The target is a cupredoxin domain-containing protein from Lactobacillaceae.

Target sequence: MKLSALFHKTPKATIKDGQQTAHITVGEKGYEPATIELTANTSIKLVFNRTNDSMCMARVQGEHPAFDVELPLNQDVVVTLDGLTPGTYQYHCGMNMFHGQLVVK

Starting nanobody, numbered sequentially along the chain: QVQLVESGGGLVQAGGSLRLSCAASGSITSISVMGWYRQAPGKQREVVATSFTGGRTYYADSVKGRFTISRDNDKNTVDLQMNNLKPEDTADYYCRADIVLSPVEYKAYWGQGTQVTVSS

Computed backbone of the complex, before any changes:
């Protein structure tokens, strides 16, 4: 067990000029970070970078907010979404096996 | 410049039907996701139905069995057939599309909305 997990807060998206950006690596362990904090009612930019060549990771999908995105290997893919109200929102890989979540406060 | 324009809203009696349509226009390479949201007075906007790439659909529990989403990728349109309408379906209905701007850039766009009023 890593002691850093005991002192590490949920990663938080960076806000600049009314837009928040979250960088998510799609790797061997799934989405990294698997949970990220966002600010409510602020435009969202998700930047995915896929390093895992499995078929499941070739797409990332969310139902709310809705998106369905192809991820080529080793390229940043930018998904710009509208702001969300407070809550917890899920997304997953193309085969619904790996999950990530957005915690909006 | 992408624009989404909704149509088909109006006043209808409970039990009736309406068909909403949304057309996306402008410089569009392709559309990944299209769908419908609604917002009733004093409430937060909620998802109604979504049509994903490949034909998968999503429906909110409150509309399952009564509403049907369909899309035409050649015309860049999405329709919402609403049957057996209830007063609680009264809301502004908004079209939303997630547009593929390039292989590495996707962006959500919204229409201006169309009002549906269901009288009891």
């Amino acid at each position: 067990m890593k002691l850093s997990a005991l002192f590490h807060k949920t990663p938080k998206a960076t806000i600049k000029d009314g837009q928040q950006t979250a960088h998510i690596t799609v790797g061997e362990k799934g989405y990294e970070p698997a949970t990220i904090e966002l600010t409510a009612n602020t435009s969202i930019k998700l930047v995915f970078n896929r390093t895992n060549d499995s078929m499941c990771m070739a797409r990332v999908q969310g139902e709310h907010p809705a998106f369905d995105v192809e991820l080529p290997l080793n390229q940043d893919v930018v998904v710009t979404l509208d702001g969300l109200t407070p809550g917890t929102y899920q997304y997953h890989c193309g085969m619904n096996m790996f999950h990530g979540q957005l915690v909006v406060k | 410049q992408v624009q989404l324009v909704e149509s088909g809203g109006g006043l209808v009696q409970a039990g009736g039907s309406l068909r909403l349509s949304c057309a996306a226009s402008g410089s569009i390479t392709s559309i990944s996701v299209m769908g419908w949201y609604r917002q009733a007075p004093g409430k937060q906007r909620e998802v109604v139905a979504t049509s994903f790439t490949g034909g998968r659909t999503y429906y909110a529990d409150s509309v399952k069995g009564r509403f049907t989403i369909s899309r035409d990728n050649d015309k860049n349109t999405v329709d919402l057939q609403m049957n057996n309408l209830k007063p609680e379906d009264t809301a502004d209905y908004y079209c939303r599309a997630d547009i593929v701007l390039s292989p590495v850039e996707y962006k959500a766009y919204w229409g201006q909305g169309t009002q549906v009023t269901v009288s009891s």

All structures and outcomes here are computed predictions, not measurements.

## V33I

What does one extra methyl group do at the binder's V33, in CDR1?

Prediction: V33I is predicted to bind far worse than the starting design. Valine rests against target F67 and D68, whereas the isoleucine variant cannot be placed reliably on the target. The site may be too tight for the longer branch.

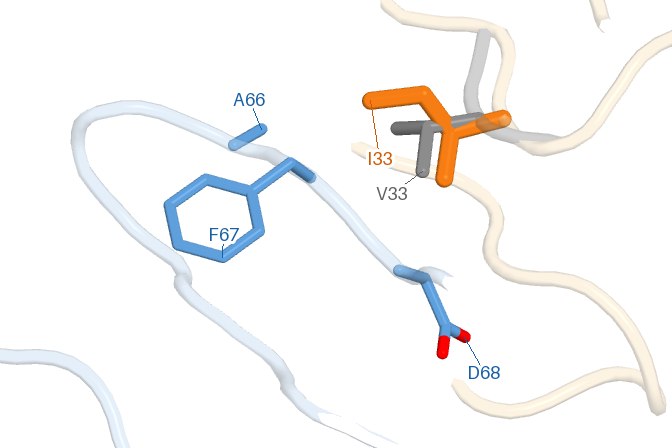
V33I near target A66, F67 and D68, with the old side chain gray, the new one orange and target residues blue. Dashes in these pictures mark polar contacts in a single prediction; the description keeps to bonds found in a majority of the models.

## T29L

Does replacing a polar threonine with leucine, also in CDR1, matter?

Prediction: Binding is predicted to be stronger with T29L, and this variant becomes the incumbent, the design on which further replacements are made. Neither residue keeps a steady contact with the target, so the contacts do not explain the gain.

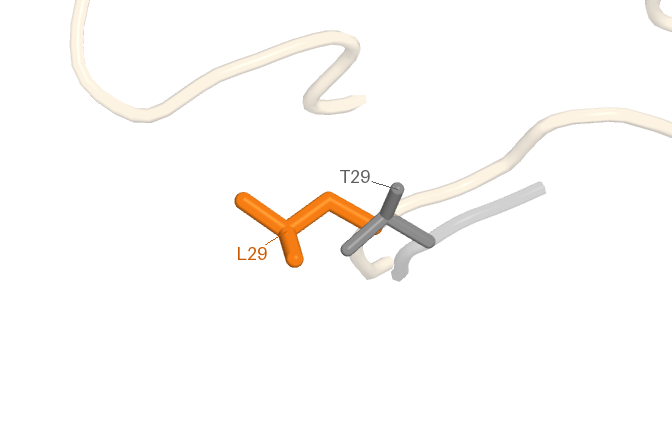
T29L, with no target residue close enough to be drawn.

## Y106L

Can leucine stand in for the binder's tyrosine at 106, in CDR3?

Prediction: Y106L makes predicted binding much weaker. The tyrosine lies against target V69, V77 and V79 and hydrogen bonds to the backbone of target E70, while its own backbone pairs with target V78 and T80. With leucine, no convincing complex emerges. Although hydrophobic, it lacks the broad ring and hydroxyl that probably anchor this stretch.

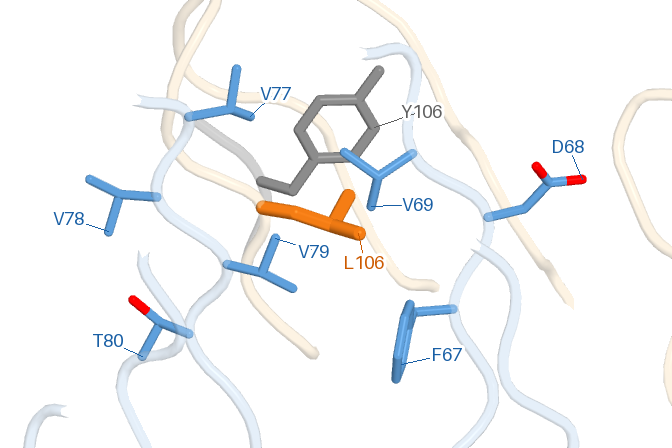
Y106L laid onto the incumbent's pose, near target V69 and V77 to T80.

## R56Y and D98E

What if the binder takes a tyrosine in CDR2 and a longer acid in CDR3?

Prediction: R56Y with D98E is predicted to bind far worse. In the incumbent, R56 forms a salt bridge with target E63, and D98 touches target F67. The variant has no dependable binding position. Losing the charge pair is a plausible cause, but the effects of the two replacements cannot be separated.

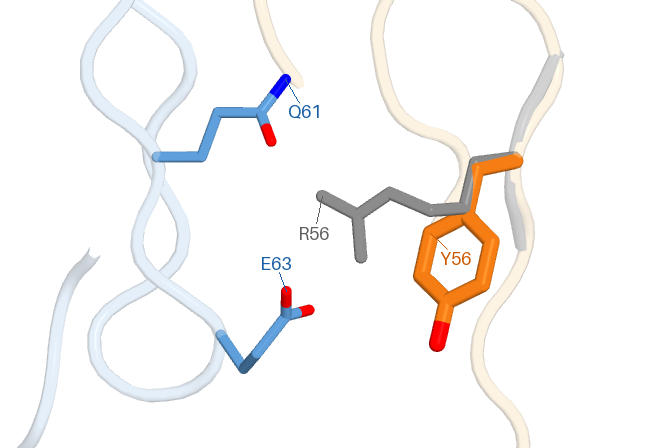
R56Y laid onto the incumbent's pose, near target Q61 and E63.

## R56G

What happens when the binder's R56 alone becomes glycine?

Prediction: Predicted binding is much weaker with R56G. Glycine has no side chain to reach target E63, and the nanobody's placement becomes uncertain. Both replacements tried here remove the positive charge, which suggests that the salt bridge matters, although glycine may also loosen CDR2.

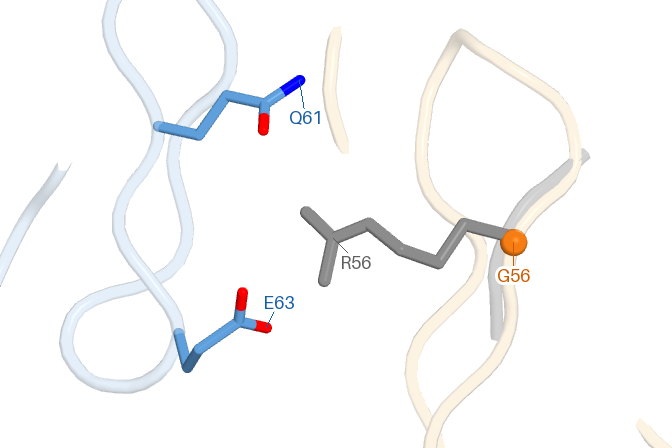
R56G laid onto the incumbent's pose, beside target Q61 and E63.

## S32R and P103Y

How does the binder respond to arginine in CDR1 together with tyrosine in CDR3?

Prediction: The S32R and P103Y variant is predicted to bind much worse. Binder S32 hydrogen bonds to the backbone of target D68. Arginine trades that bond for packing against target D68 and E70 and a salt bridge with the latter. Binder P103 only grazes target V77, while tyrosine meets target P72. Binder D98 also gains a hydrogen bond to the target's D68 backbone. These added contacts do not explain the loss, though removing proline might alter the shape of CDR3.

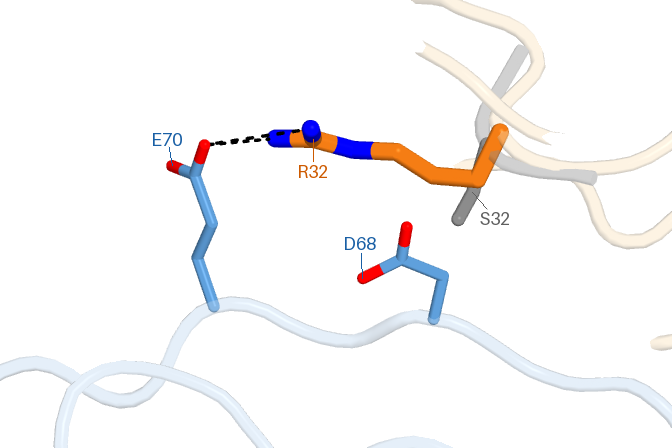
S32R beside target D68 and E70.

## D98H

What comes of exchanging the binder's aspartate at 98 for histidine?

Prediction: D98H is predicted to bind better and joins T29L in the incumbent. Histidine keeps the contact with target F67, reaches target L81 and hydrogen bonds to the backbone of target T80. A largely neutral ring may suit these hydrophobic neighbours better than a charged acid. Elsewhere, binder F52 gains target A66, while binder V33 and Y106 lose their contacts with target D68 and V79, respectively.

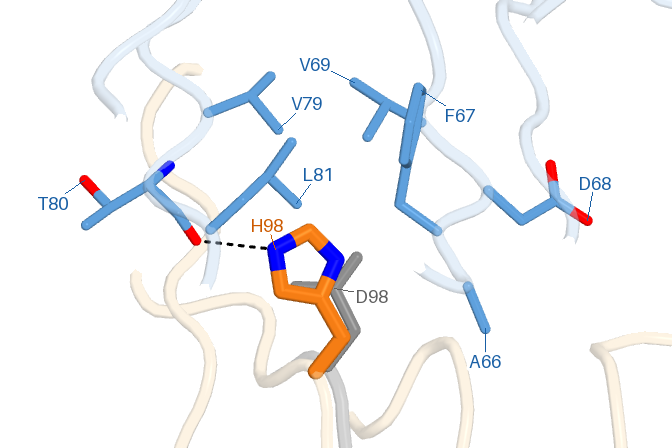
D98H among target residues including F67, T80 and L81.

## A108R

What does a long, charged side chain do in place of the binder's A108, in CDR3?

Prediction: A108R leaves predicted binding far weaker. Alanine pairs backbone to backbone with target T80, and the arginine variant finds no reliable fit. Such pairing brings the chains close, perhaps leaving little room for a large side chain.

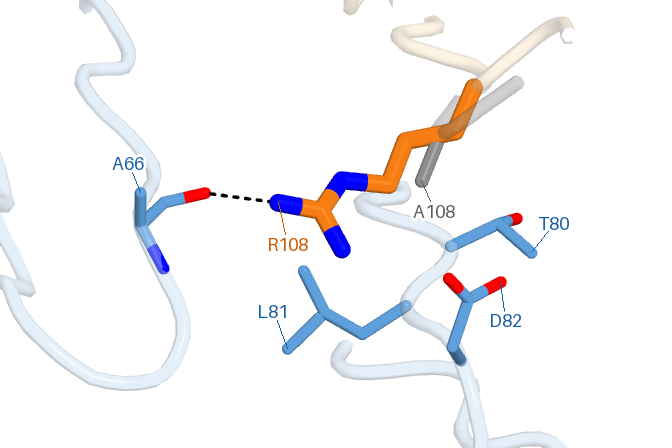
A108R laid onto the incumbent's pose, near target A66, T80, L81 and D82.

## Y58Q and V104Q

What if glutamine goes into both CDR2 and CDR3?

Prediction: With Y58Q and V104Q, predicted binding is about the same, and the incumbent stays. Binder Y58 leans on target H64, whereas glutamine only brushes target E63. At binder 104, packing against target Q75 and V77 gives way to a hydrogen bond with Q75, and the backbone bond to target V78 survives. Binder V33 regains target D68, and binder H98 loses target L81. These exchanges may roughly cancel.

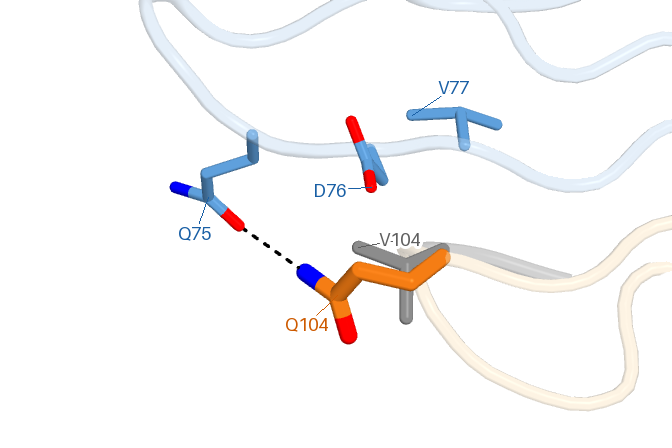
V104Q beside target Q75, D76 and V77.

## F52Y

Does adding a hydroxyl to the binder's F52, in CDR2, make a difference?

Prediction: F52Y is predicted to bind about as well as the incumbent and is not kept. Phenylalanine touches target E63 and A66, and tyrosine retains only A66. This ring's contact with E63 therefore seems dispensable.

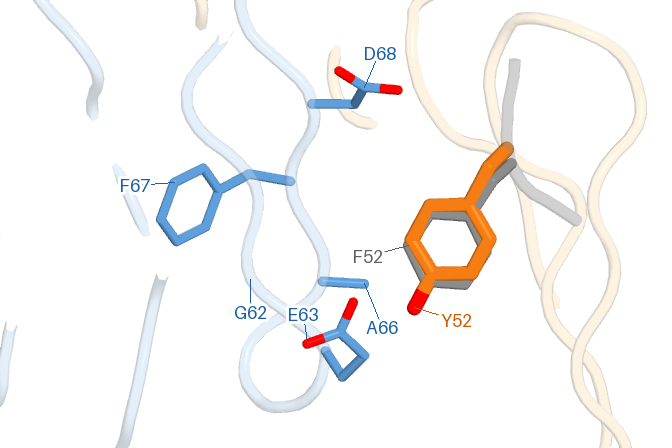
F52Y near target residues including E63 and A66.

## K107R

How does arginine compare with lysine at binder position 107, in CDR3?

Prediction: K107R leaves predicted binding essentially unchanged, so the incumbent keeps lysine. Both long, positive side chains lie against target T80, which may make them interchangeable. Binder Y58 loses its contact with target H64 at no apparent cost.

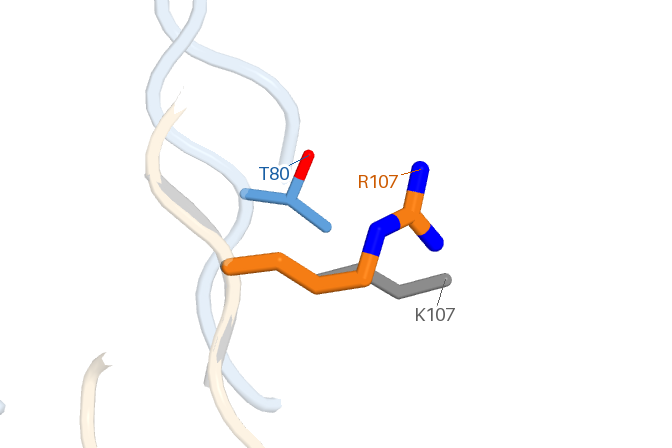
K107R beside target T80.

## R96S

What follows when the binder's R96, at the base of CDR3, becomes serine?

Prediction: R96S is predicted to bind far worse. Arginine forms a salt bridge with target D82 and a hydrogen bond to the backbone of target A66, while serine makes no lasting contact. Linking these target loops probably takes both length and positive charge.

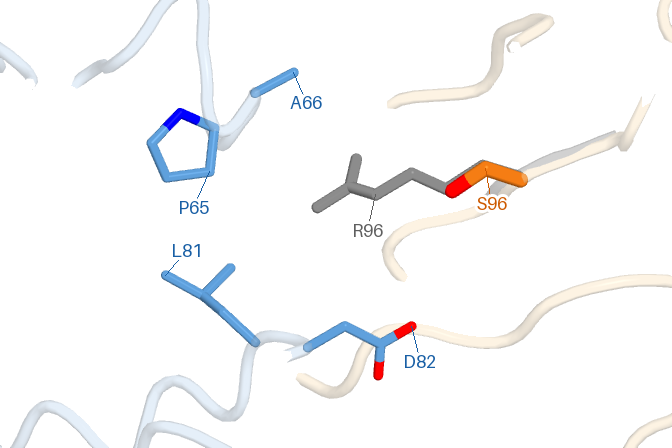
R96S near target P65, A66, L81 and D82.

## S32R and F52L

What if arginine at binder position 32 is paired with leucine at 52?

Prediction: Together, S32R and F52L make predicted binding much weaker. Arginine keeps serine's bond to the target's D68 backbone and adds salt bridges with target D68 and E70, but sits near the positive target R59. Leucine scarcely reaches target E63 and A66, where phenylalanine rested. Binder Q44 and T53 gain contacts with target T85 and D68, respectively, while binder W110 loses its hydrogen bond to target D82.

Repulsion and lost packing could both contribute. S32R appears in two variants with much weaker predicted binding, but is never tested alone.

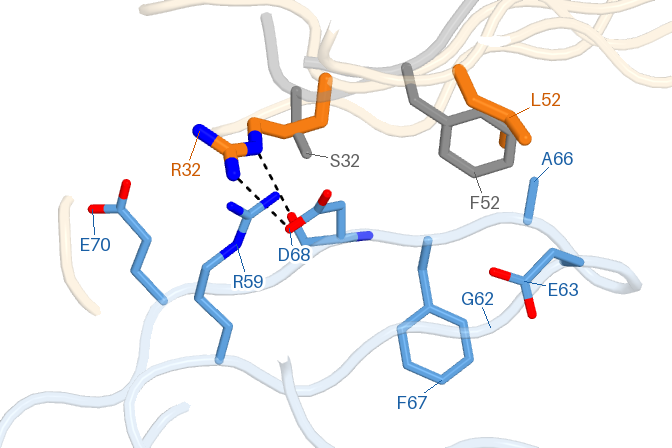
S32R and F52L with target residues including R59, E63, A66, D68 and E70.

## H98L and K107R

What do leucine at 98 and arginine at 107 do together in the binder's CDR3?

Prediction: Predicted binding is stronger with H98L and K107R, and both enter the incumbent. Leucine stays against target F67 but gives up histidine's contacts with target T80 and L81. Arginine rests on target T80 as lysine did. Binder Y106 recovers target V79, and binder W110 loses its hydrogen bond to target D82.

Because K107R alone changed little, leucine is the likelier source of the gain, though the two could cooperate. The progression from aspartate to histidine to leucine suggests that target F67 favors a nonpolar neighbour.

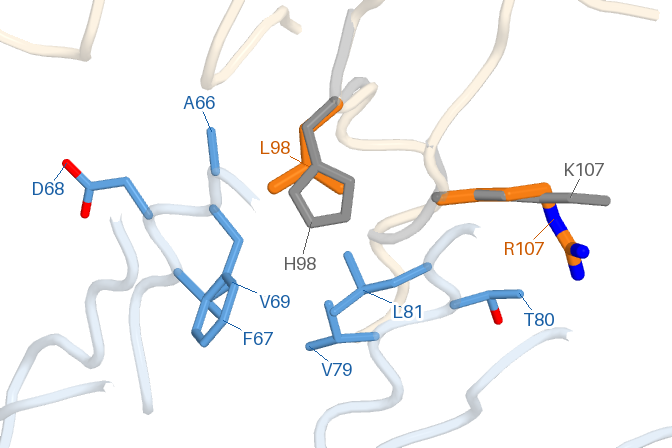
H98L and K107R with target residues including F67, V79, T80 and L81.

## R107Y

What does an aromatic ring do in place of the charge at binder position 107?

Prediction: R107Y is predicted to bind about equally well, and the incumbent keeps arginine. Tyrosine also sits against target T80, and binder A108 picks up target L81. Positive charge appears unnecessary here.

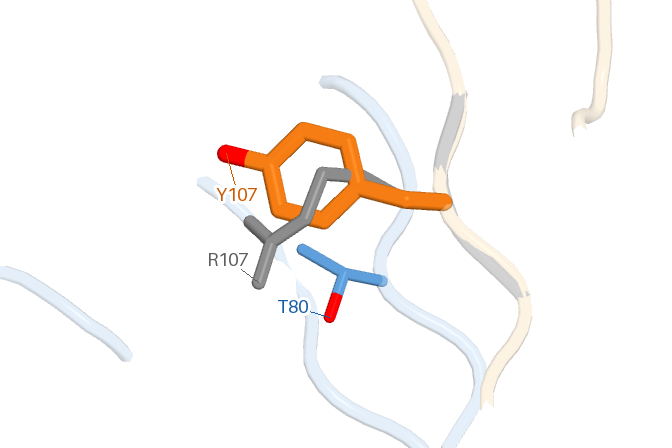
R107Y beside target T80.

## V104S

How does a small, polar serine fare in place of the binder's V104?

Prediction: Predicted binding hardly moves with V104S, which is not carried forward. Serine loses valine's packing against target Q75 and V77 but keeps the backbone bond to target V78, and binder A108 again gains target L81. As with glutamine, the backbone seems to matter more than the side chain.

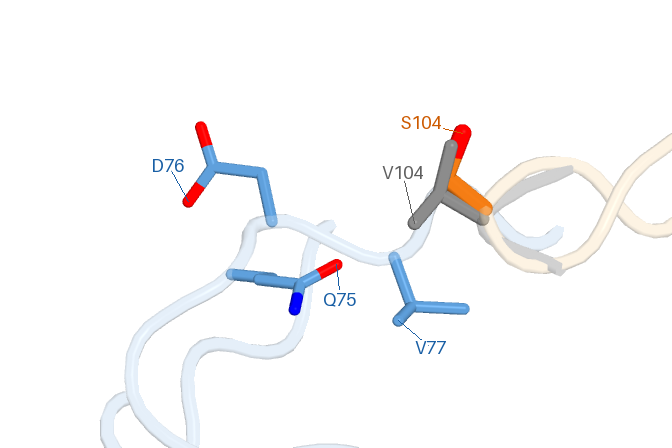
V104S beside target Q75, D76 and V77.

## What this target wants

The best design carries T29L, D98L and K107R. It is predicted to bind far better than the starting nanobody, and its interface is modelled with confidence.

Final sequence: QVQLVESGGGLVQAGGSLRLSCAASGSILSISVMGWYRQAPGKQREVVATSFTGGRTYYADSVKGRFTISRDNDKNTVDLQMNNLKPEDTADYYCRALIVLSPVEYRAYWGQGTQVTVSS

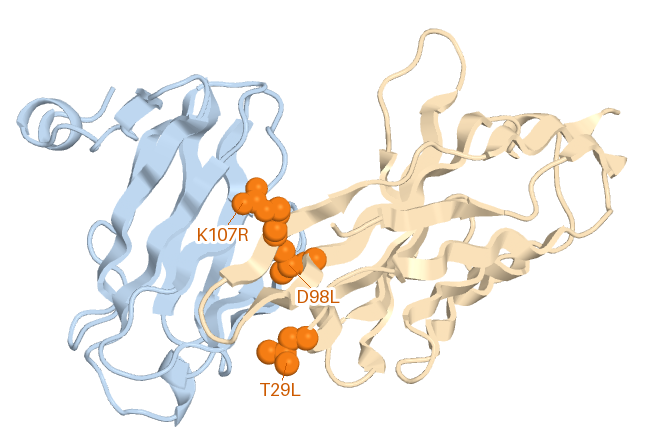
The whole final complex, with the target pale blue, the binder pale orange and side chains that differ from the start as orange spheres.

The predictions favor a CDR3 that pairs its backbone at 104, 106 and 108 with the target strand containing V78 and T80. Along that stretch, they favor tyrosine at 106 and a small alanine at 108, while 104 and 107 accept varied side chains. Against target F67, the preferred binder residues are valine at 33 and a nonpolar leucine at 98. Binder arginines at 56 and 96 supply salt bridges to target E63 and D82, respectively. Either phenylalanine or tyrosine serves at binder 52, and leucine is favored at 29 for reasons the contacts do not reveal.

The predictions argue against removing either salt-bridging arginine, replacing the binder's Y106 with leucine, or adding bulk at 33 or 108. Arginine at binder 32 also looks unfavorable despite its new salt bridges, although that evidence comes only from paired replacements.